Fitting a nanobody to an ArsR/SmtB family regulator

A lone glutamine sits among the leucines, alanines and aromatic rings of the site we are looking at, offering an amide that can both give and accept hydrogen bonds. The site is built from helices and loops, and it belongs to a metalloregulator, an ArsR/SmtB family transcription factor from Rhizobiaceae.

Here is the target: MRDDPGSVFNEPALFLQALANGRRLHVLTLLNQAEWDVTSLAAAVGLSQSALSQHLAKLKAAGLVTIRREAQTIWYRCNSKAVNDILMLLALKFHVPADTSEAA

And here is the starting nanobody: QVQLVESGGGLVQAGGSLRLSCAASGSTSSIDLMGWYRQAPGKQRDFLAVIDTSGSTLYADSVKGRFTISRDNAKNTAYLQMNSLKVEDTAVYYCAALPLLSIYESYWGQGTQVTVSS

Modelled complex:
Amino acid sequence: MRDDPGSVFNEPALFLQALANGRRLHVLTLLNQAEWDVTSLAAAVGLSQSALSQHLAKLKAAGLVTIRREAQTIWYRCNSKAVNDILMLLALKFHVPADTSEAA
Amino acid sequence: QVQLVESGGGLVQAGGSLRLSCAASGSTSSIDLMGWYRQAPGKQRDFLAVIDTSGSTLYADSVKGRFTISRDNAKNTAYLQMNSLKVEDTAVYYCAALPLLSIYESYWGQGTQVTVSS
Repeated sequence: MRDDPGSVFNEPALFLQALANGRRLHVLTLLNQAEWDVTSLAAAVGLSQSALSQHLAKLKAAGLVTIRREAQTIWYRCNSKAVNDILMLLALKFHVPADTSEAA
Repeated sequence: QVQLVESGGGLVQAGGSLRLSCAASGSTSSIDLMGWYRQAPGKQRDFLAVIDTSGSTLYADSVKGRFTISRDNAKNTAYLQMNSLKVEDTAVYYCAALPLLSIYESYWGQGTQVTVSS
């Protein structure tokens, strides 16, 4: 029987790799809150639609976003509990008080 | 800018209950997470509970089962129901809010004293 311990870490590593980008974290944070179409989401994250579409493709390939088609509009959402939990942990770890607007 | 005002603190007997409220005002449409922390004299500020706009929660192990966080999105208000209070729950309790578009910025209330007497 073949035993490859490295292979059990492949899916977790791909999951983390999909999250390992500041733009994709921002996109996932918004998609965790509501459905977004490409036009409105691109404006919210400050990307061109083509750059956003490349990020959405990576997230979709990782199984982290779902789509719903309505006429000519594609709506994206993230319903992943794993993503939600990681985003909550990141927010708790990395937030700084707003009233400490220092150069640091 | 988000302002937070806590209320509901005070003196309570061990075994008793208190309900804290945290009302947010200002740029509240962007608030994603609301949470509660506490700080006892001479100790670090400890995380207690957090809730997102969908009602998903995370609790510190030390308060799980005794404390319940909830929110009313229409009122931009979070609540902390504290049951079975112990003397070691004595602390200043702080509300925090993390706006949607400022994931690395947090807003804090002034704190409200909770004192649990035996």

Every structure and outcome that follows is predicted by computation, and none is measured. Residues are numbered sequentially along each chain, without an antibody numbering scheme. At each step a script makes substitutions in the best binder so far, which we call the working design.

We begin in the binder's CDR3 with I103P+Y104W+E105V. The starting nanobody cannot be placed reliably on the target, so the old residues have no contacts to describe. The modelled interaction gets much stronger, and this becomes the working design. P103 rests on the target's H26, and V105 on its A98. W104 lies against the target's L90, A91, F94 and H95, and its backbone hydrogen-bonds to that of V96. A stiffer loop, a larger ring and the removal of a charge could all suit this greasy surface, but this step cannot separate them.

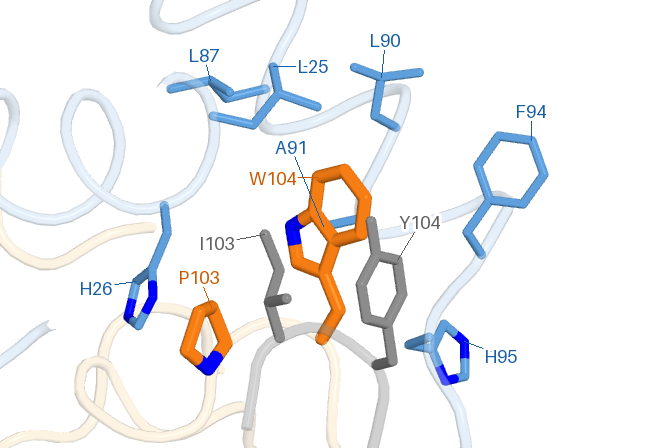
Y104W and I103P beside the target's L25, H26, L90, A91, F94 and H95, with old side chains gray, new ones orange and target residues blue. Throughout, dashed lines are the polar contacts of just the one model drawn; the discussion ignores those that don't recur across predictions.

Next comes L58I+W104G+V105I. L58, in CDR2, touches the target's M88 and L89, while W104 and V105 hold the contacts we have just seen. The variant ranks far worse, with no dependable binding mode, and is dropped. Stripping away the tryptophan ring is the obvious suspect, although either isoleucine may contribute.

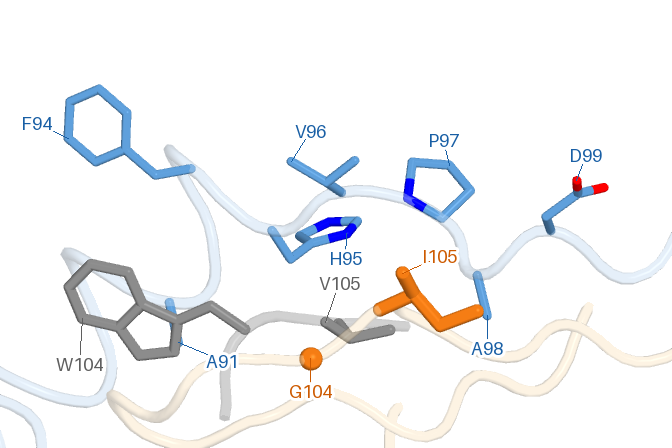
W104G and V105I, overlaid on the earlier pose near target residues F94 to A98.

Now take V50H. This CDR2 valine nestles against the target's M88 and L92. The substitution is predicted to be severely damaging, and the nanobody no longer finds a convincing position. A larger, polar imidazole probably fits poorly against two hydrophobic side chains, so valine stays.

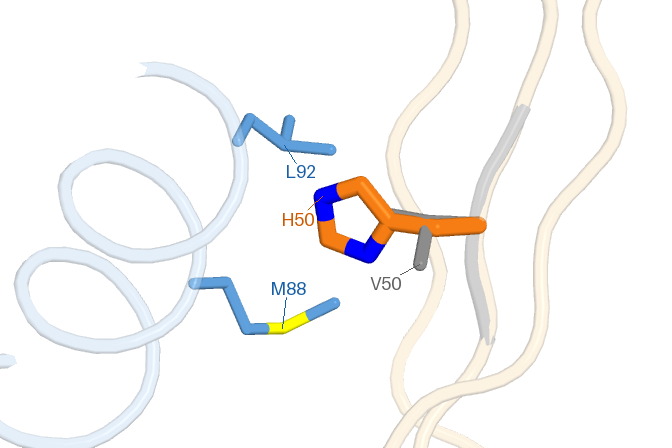
V50H, superimposed on the earlier pose beside the target's M88 and L92.

W104Y puts the original tyrosine back, replacing the ring that lies on the target's L90, A91, F94 and H95. The result ranks far worse, and the pose becomes uncertain. Because P103 and V105 are still present, this isolates the tryptophan as something the working design depends on. Its broad indole presumably covers the patch in a way that a smaller phenol cannot.

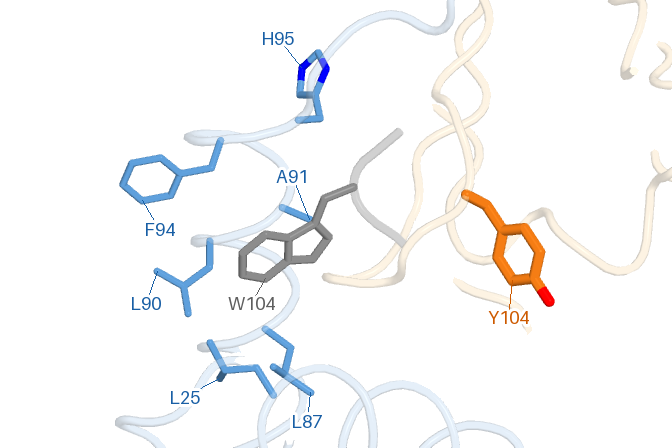
W104Y, laid onto the earlier pose among the target's L25, L87, L90, A91, F94 and H95.

Staying in CDR3, we try L100N. The leucine touches the target's T29, L30 and Q33, the glutamine we opened with. Here the modelled interaction gets much weaker, and leucine is kept. N100 does hydrogen-bond to Q33, but it leaves T29 and L30, and the binder's T53 loses a hydrogen bond to Q33. The new bond seems to be poor compensation for the nonpolar contact and the bond given up.

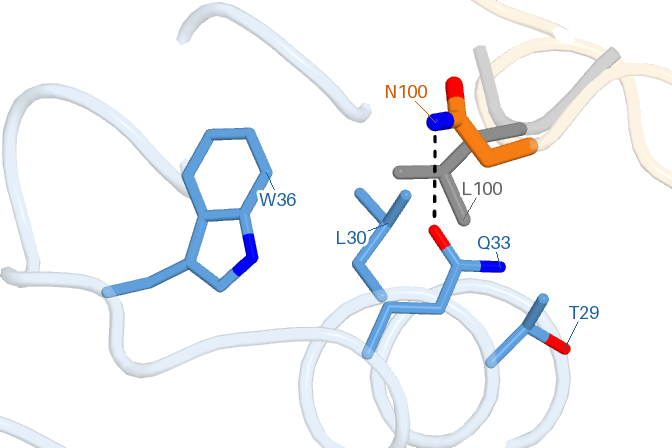
L100N with the target's T29, L30, Q33 and W36.

L58K changes the CDR2 leucine that leans on the target's M88 and L89. It is predicted to be advantageous, and lysine enters the working design. K58 still touches M88, plausibly through the hydrocarbon part of its side chain, but not L89. Elsewhere, the binder's S106 gains a hydrogen bond to the backbone of the target's V96, and the binder's L33 slips off M88. A small readjustment of the pose may be responsible, since the lysine's own contacts do not explain the gain.

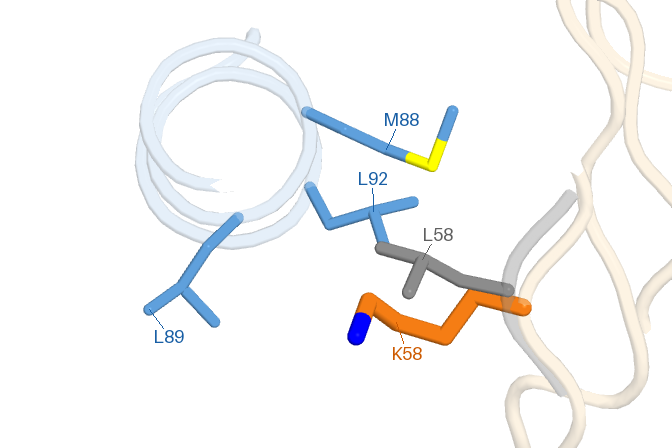
L58K near the target's M88, L89 and L92.

With S54T we alter a CDR2 serine that only grazes the target's Q33. The ranking is essentially unchanged, so the working design keeps serine. Threonine brushes the target's N32 and Q33, and its extra methyl group apparently has little to press against.

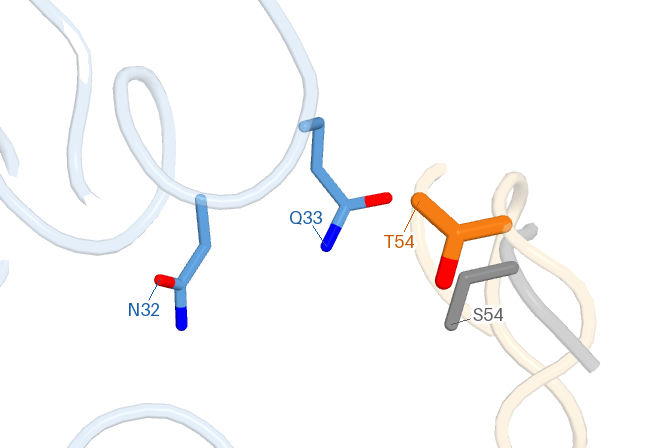
S54T next to the target's N32 and Q33.

V50K returns to the valine seated on the target's M88 and L92. This substitution is expected to hurt badly: no trustworthy pose remains, and we set it aside. Like histidine, lysine brings bulk and polarity to a spot that seems to need a compact hydrophobic group. So the same amino acid can fare very differently at two positions facing the same methionine.

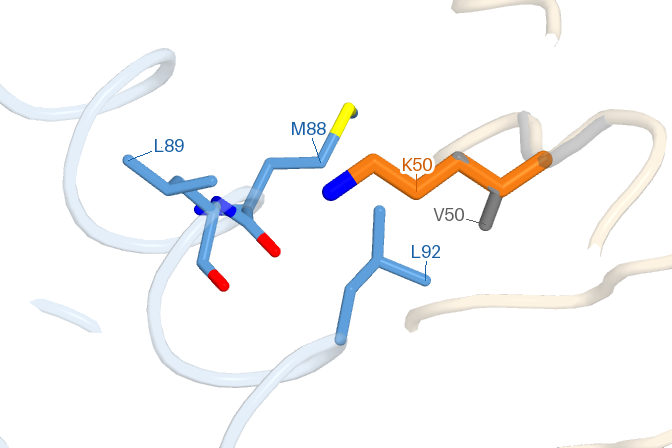
V50K, placed on the earlier pose by the target's M88, L89 and L92.

We move to CDR1 for D32Y. The aspartate lies against the target's Q33 and hydrogen-bonds to it. The variant ranks better and becomes the working design. Y32 gives up that bond but spreads across the target's T29 and Q33. CDR3 shifts too: L101 gains a backbone hydrogen bond to the target's H26 and contact with A44, and P103 reaches T29, though W104 loses touch with H95. The ring probably offers this helix a broader surface and helps the neighbouring loop settle against it.

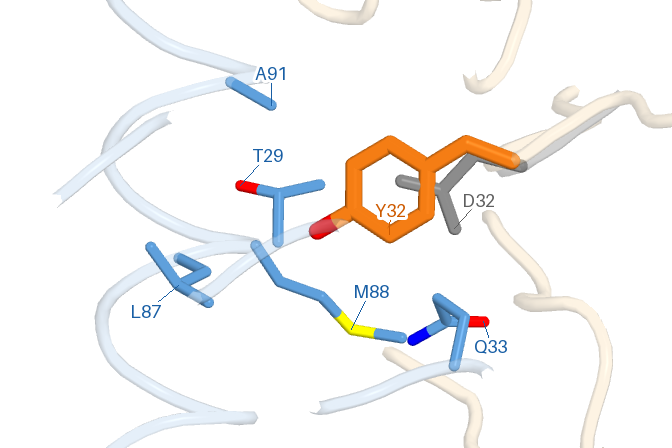
D32Y with the target's T29, Q33, L87, M88 and A91.

Y32V+S56E+L100I involves all three CDRs. Y32 covers the target's T29 and Q33, S56 skims N84 and M88, and L100 now sits on L30 and Q33. Together the substitutions are predicted to be very damaging, and none is kept. E56 forms a salt bridge with the target's K81, and the binder's L98 meets A91. But V32 touches only Q33, I100 trades Q33 for T29, and the binder's D52 and T53 both lose hydrogen bonds to Q33. That disturbance may outweigh the salt bridge, though no single substitution can be blamed.

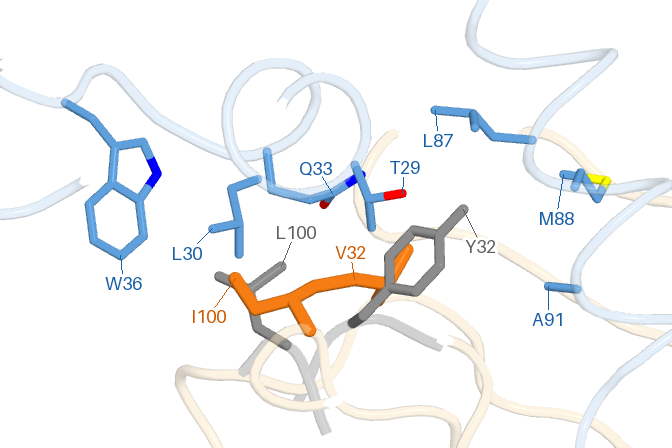
L100I and Y32V beside the target's T29, L30, Q33 and W36.

Now consider L33K, at a CDR1 leucine that makes only glancing contact with the target's M88 and A91. It ranks far worse, with no credible placement on the target, and is discarded. Such light contact hardly accounts for so large an effect. Perhaps the charge ends up in a nonpolar space, or the leucine supports the binder's own loops.

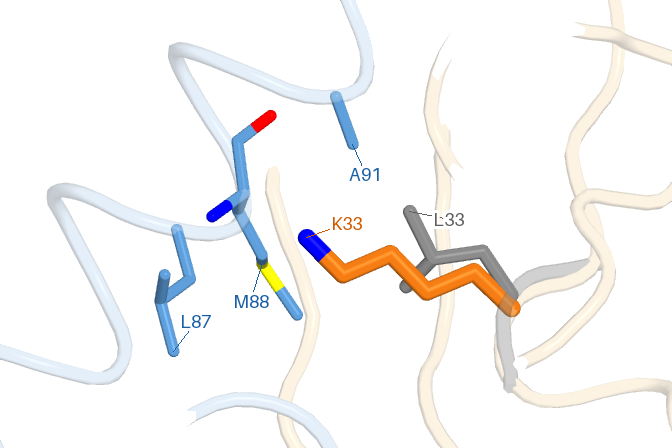
L33K, overlaid on the earlier pose near the target's L87, M88 and A91.

The next step is D52L+L100T+S106R. In CDR2, D52 hydrogen-bonds to the target's Q33 and N84 and touches M88. L100 rests on L30 and Q33. S106 bonds to the target's H95 and to the backbone of V96, and pairs its own backbone with V96 and A98. The modelled interaction becomes far weaker, so the working design stands.

L52 retains only M88, and T100 only L30. R106 keeps H95 and the backbone pairing but lacks serine's side-chain bond to V96. The binder's T53 also loses its bonds to Q33, and W104 leaves the target's L25. New contacts appear, including a hydrogen bond from the binder's S56 to N84, but they seem unable to replace the grip on Q33. Again the blame cannot be divided.

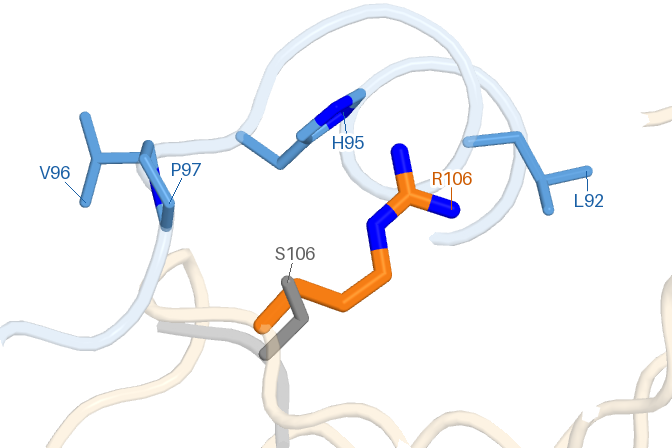
S106R with the target's L92, H95, V96 and P97.

V50I+T53Y+S56L lies entirely within CDR2. V50 touches the target's M88 and L92, T53 hydrogen-bonds to Q33 through both backbone and side chain, and S56 is just within reach of N84 and M88. This combination is expected to hurt, and we leave it behind. I50 keeps only L92, Y53 keeps only the backbone bond, and L56 settles against N84. The binder's K58, by now resting on the target's L92, loses that contact. The larger side chains may collectively spoil a close fit.

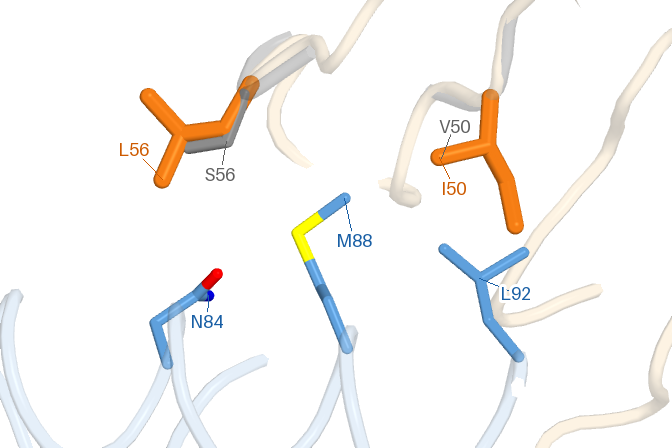
V50I and S56L near the target's N84, M88 and L92.

S54L revisits the serine at the fringe of the target's Q33. It is predicted to be tolerated, with no clear gain, and serine remains. Leucine makes only faint contact with the target's N32, Q33 and R77. Together with the threonine result, this suggests a position on the rim of the interface with room to spare.

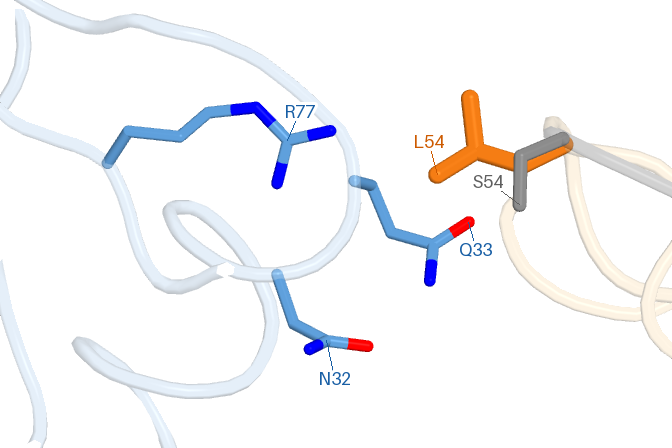
S54L alongside the target's N32, Q33 and R77.

Back in CDR3, L98I changes a leucine that lightly brushes the target's A91 and H95. The variant ranks about level and is not adopted. I98 sits more firmly on H95, but the binder's L101 loses its hold on H26 and A44, and P103 leaves T29. A gain on one side of the loop may simply cancel losses on the other.

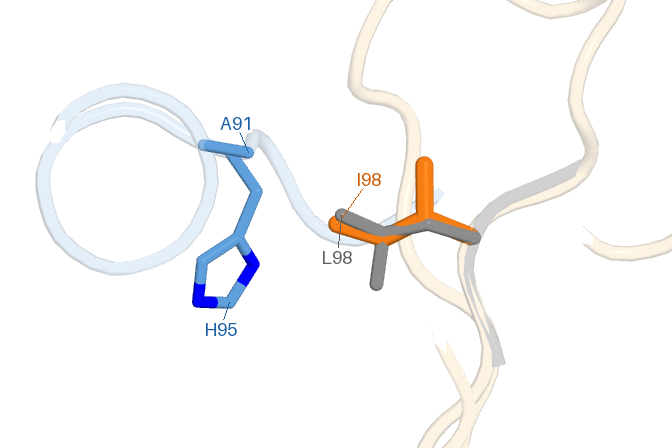
L98I with the target's A91 and H95.

Y32R replaces the CDR1 ring lying across the target's T29 and Q33. The modelled interaction weakens sharply, so tyrosine stays. R32 touches the same residues, yet the binder's D52 and T53 no longer lie snugly against Q33, and T53 loses its backbone bond to it. Reaching the helix is apparently not enough: a long, charged side chain may unsettle neighbours that an aromatic ring accommodates.

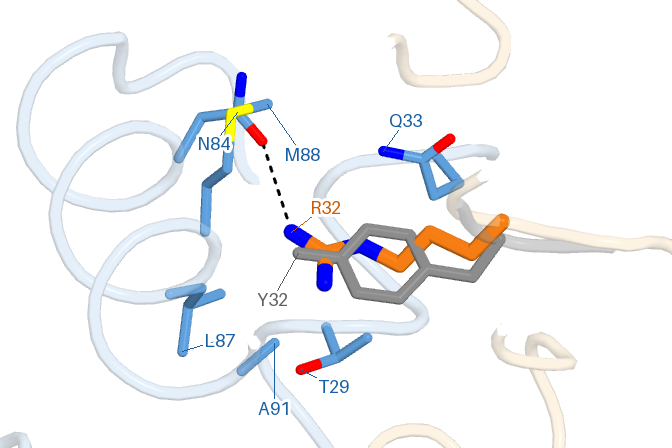
Y32R among the target's T29, Q33, N84, L87, M88 and A91.

V105Y enlarges the CDR3 valine that touches the target's A98. The predicted effect is roughly neutral, and valine is retained. Y105 reaches the target's V96 as well as A98, and W104 gains contact with F94, while L101 loses A44. There seems to be space for a ring here, but little net reward.

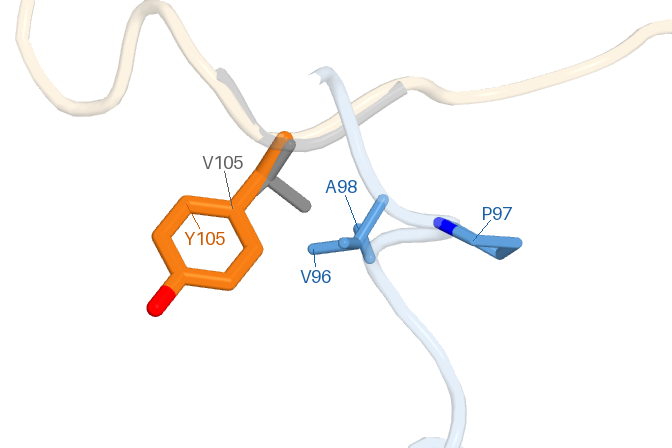
V105Y beside the target's V96, P97 and A98.

The best design overall is therefore the one reached with D32Y, carrying D32Y+L58K+I103P+Y104W+E105V. It ranks far better than the start, and its interface is predicted with confidence.

Its sequence is: QVQLVESGGGLVQAGGSLRLSCAASGSTSSIYLMGWYRQAPGKQRDFLAVIDTSGSTKYADSVKGRFTISRDNAKNTAYLQMNSLKVEDTAVYYCAALPLLSPWVSYWGQGTQVTVSS

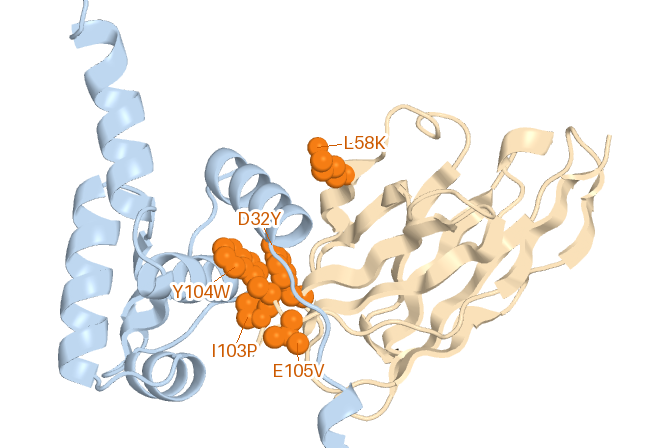
The whole final complex, with the target pale blue, the binder pale orange and side chains that differ from the start as orange spheres.

So what does this target want? The predictions favor a tryptophan at binder position 104, covering the target's L25, L90 and A91. Around it, binder residues 104 to 107 follow the target's H95 to A98 loop, with backbone pairing and a serine at 106 supplying hydrogen bonds. On the other side, P103 and L101 meet the target's H26.

At the target's Q33, the predictions favor polar partners, the binder's D52 and T53, flanked by an aromatic ring at 32 and a leucine at 100. At the target's M88 and L92 they favor a compact hydrophobic valine at binder position 50, with framework F47 alongside and lysine preferred to leucine at 58. Binder positions 54, 98 and 105 accept the alternatives tried individually, without clear benefit.

The changes the predictions argue against are a smaller side chain at 104, bulky polar residues at 50, lysine at binder position 33, charged residues in place of the ring at 32, and any new hydrogen bond or salt bridge that comes at the cost of the network around the target's glutamine.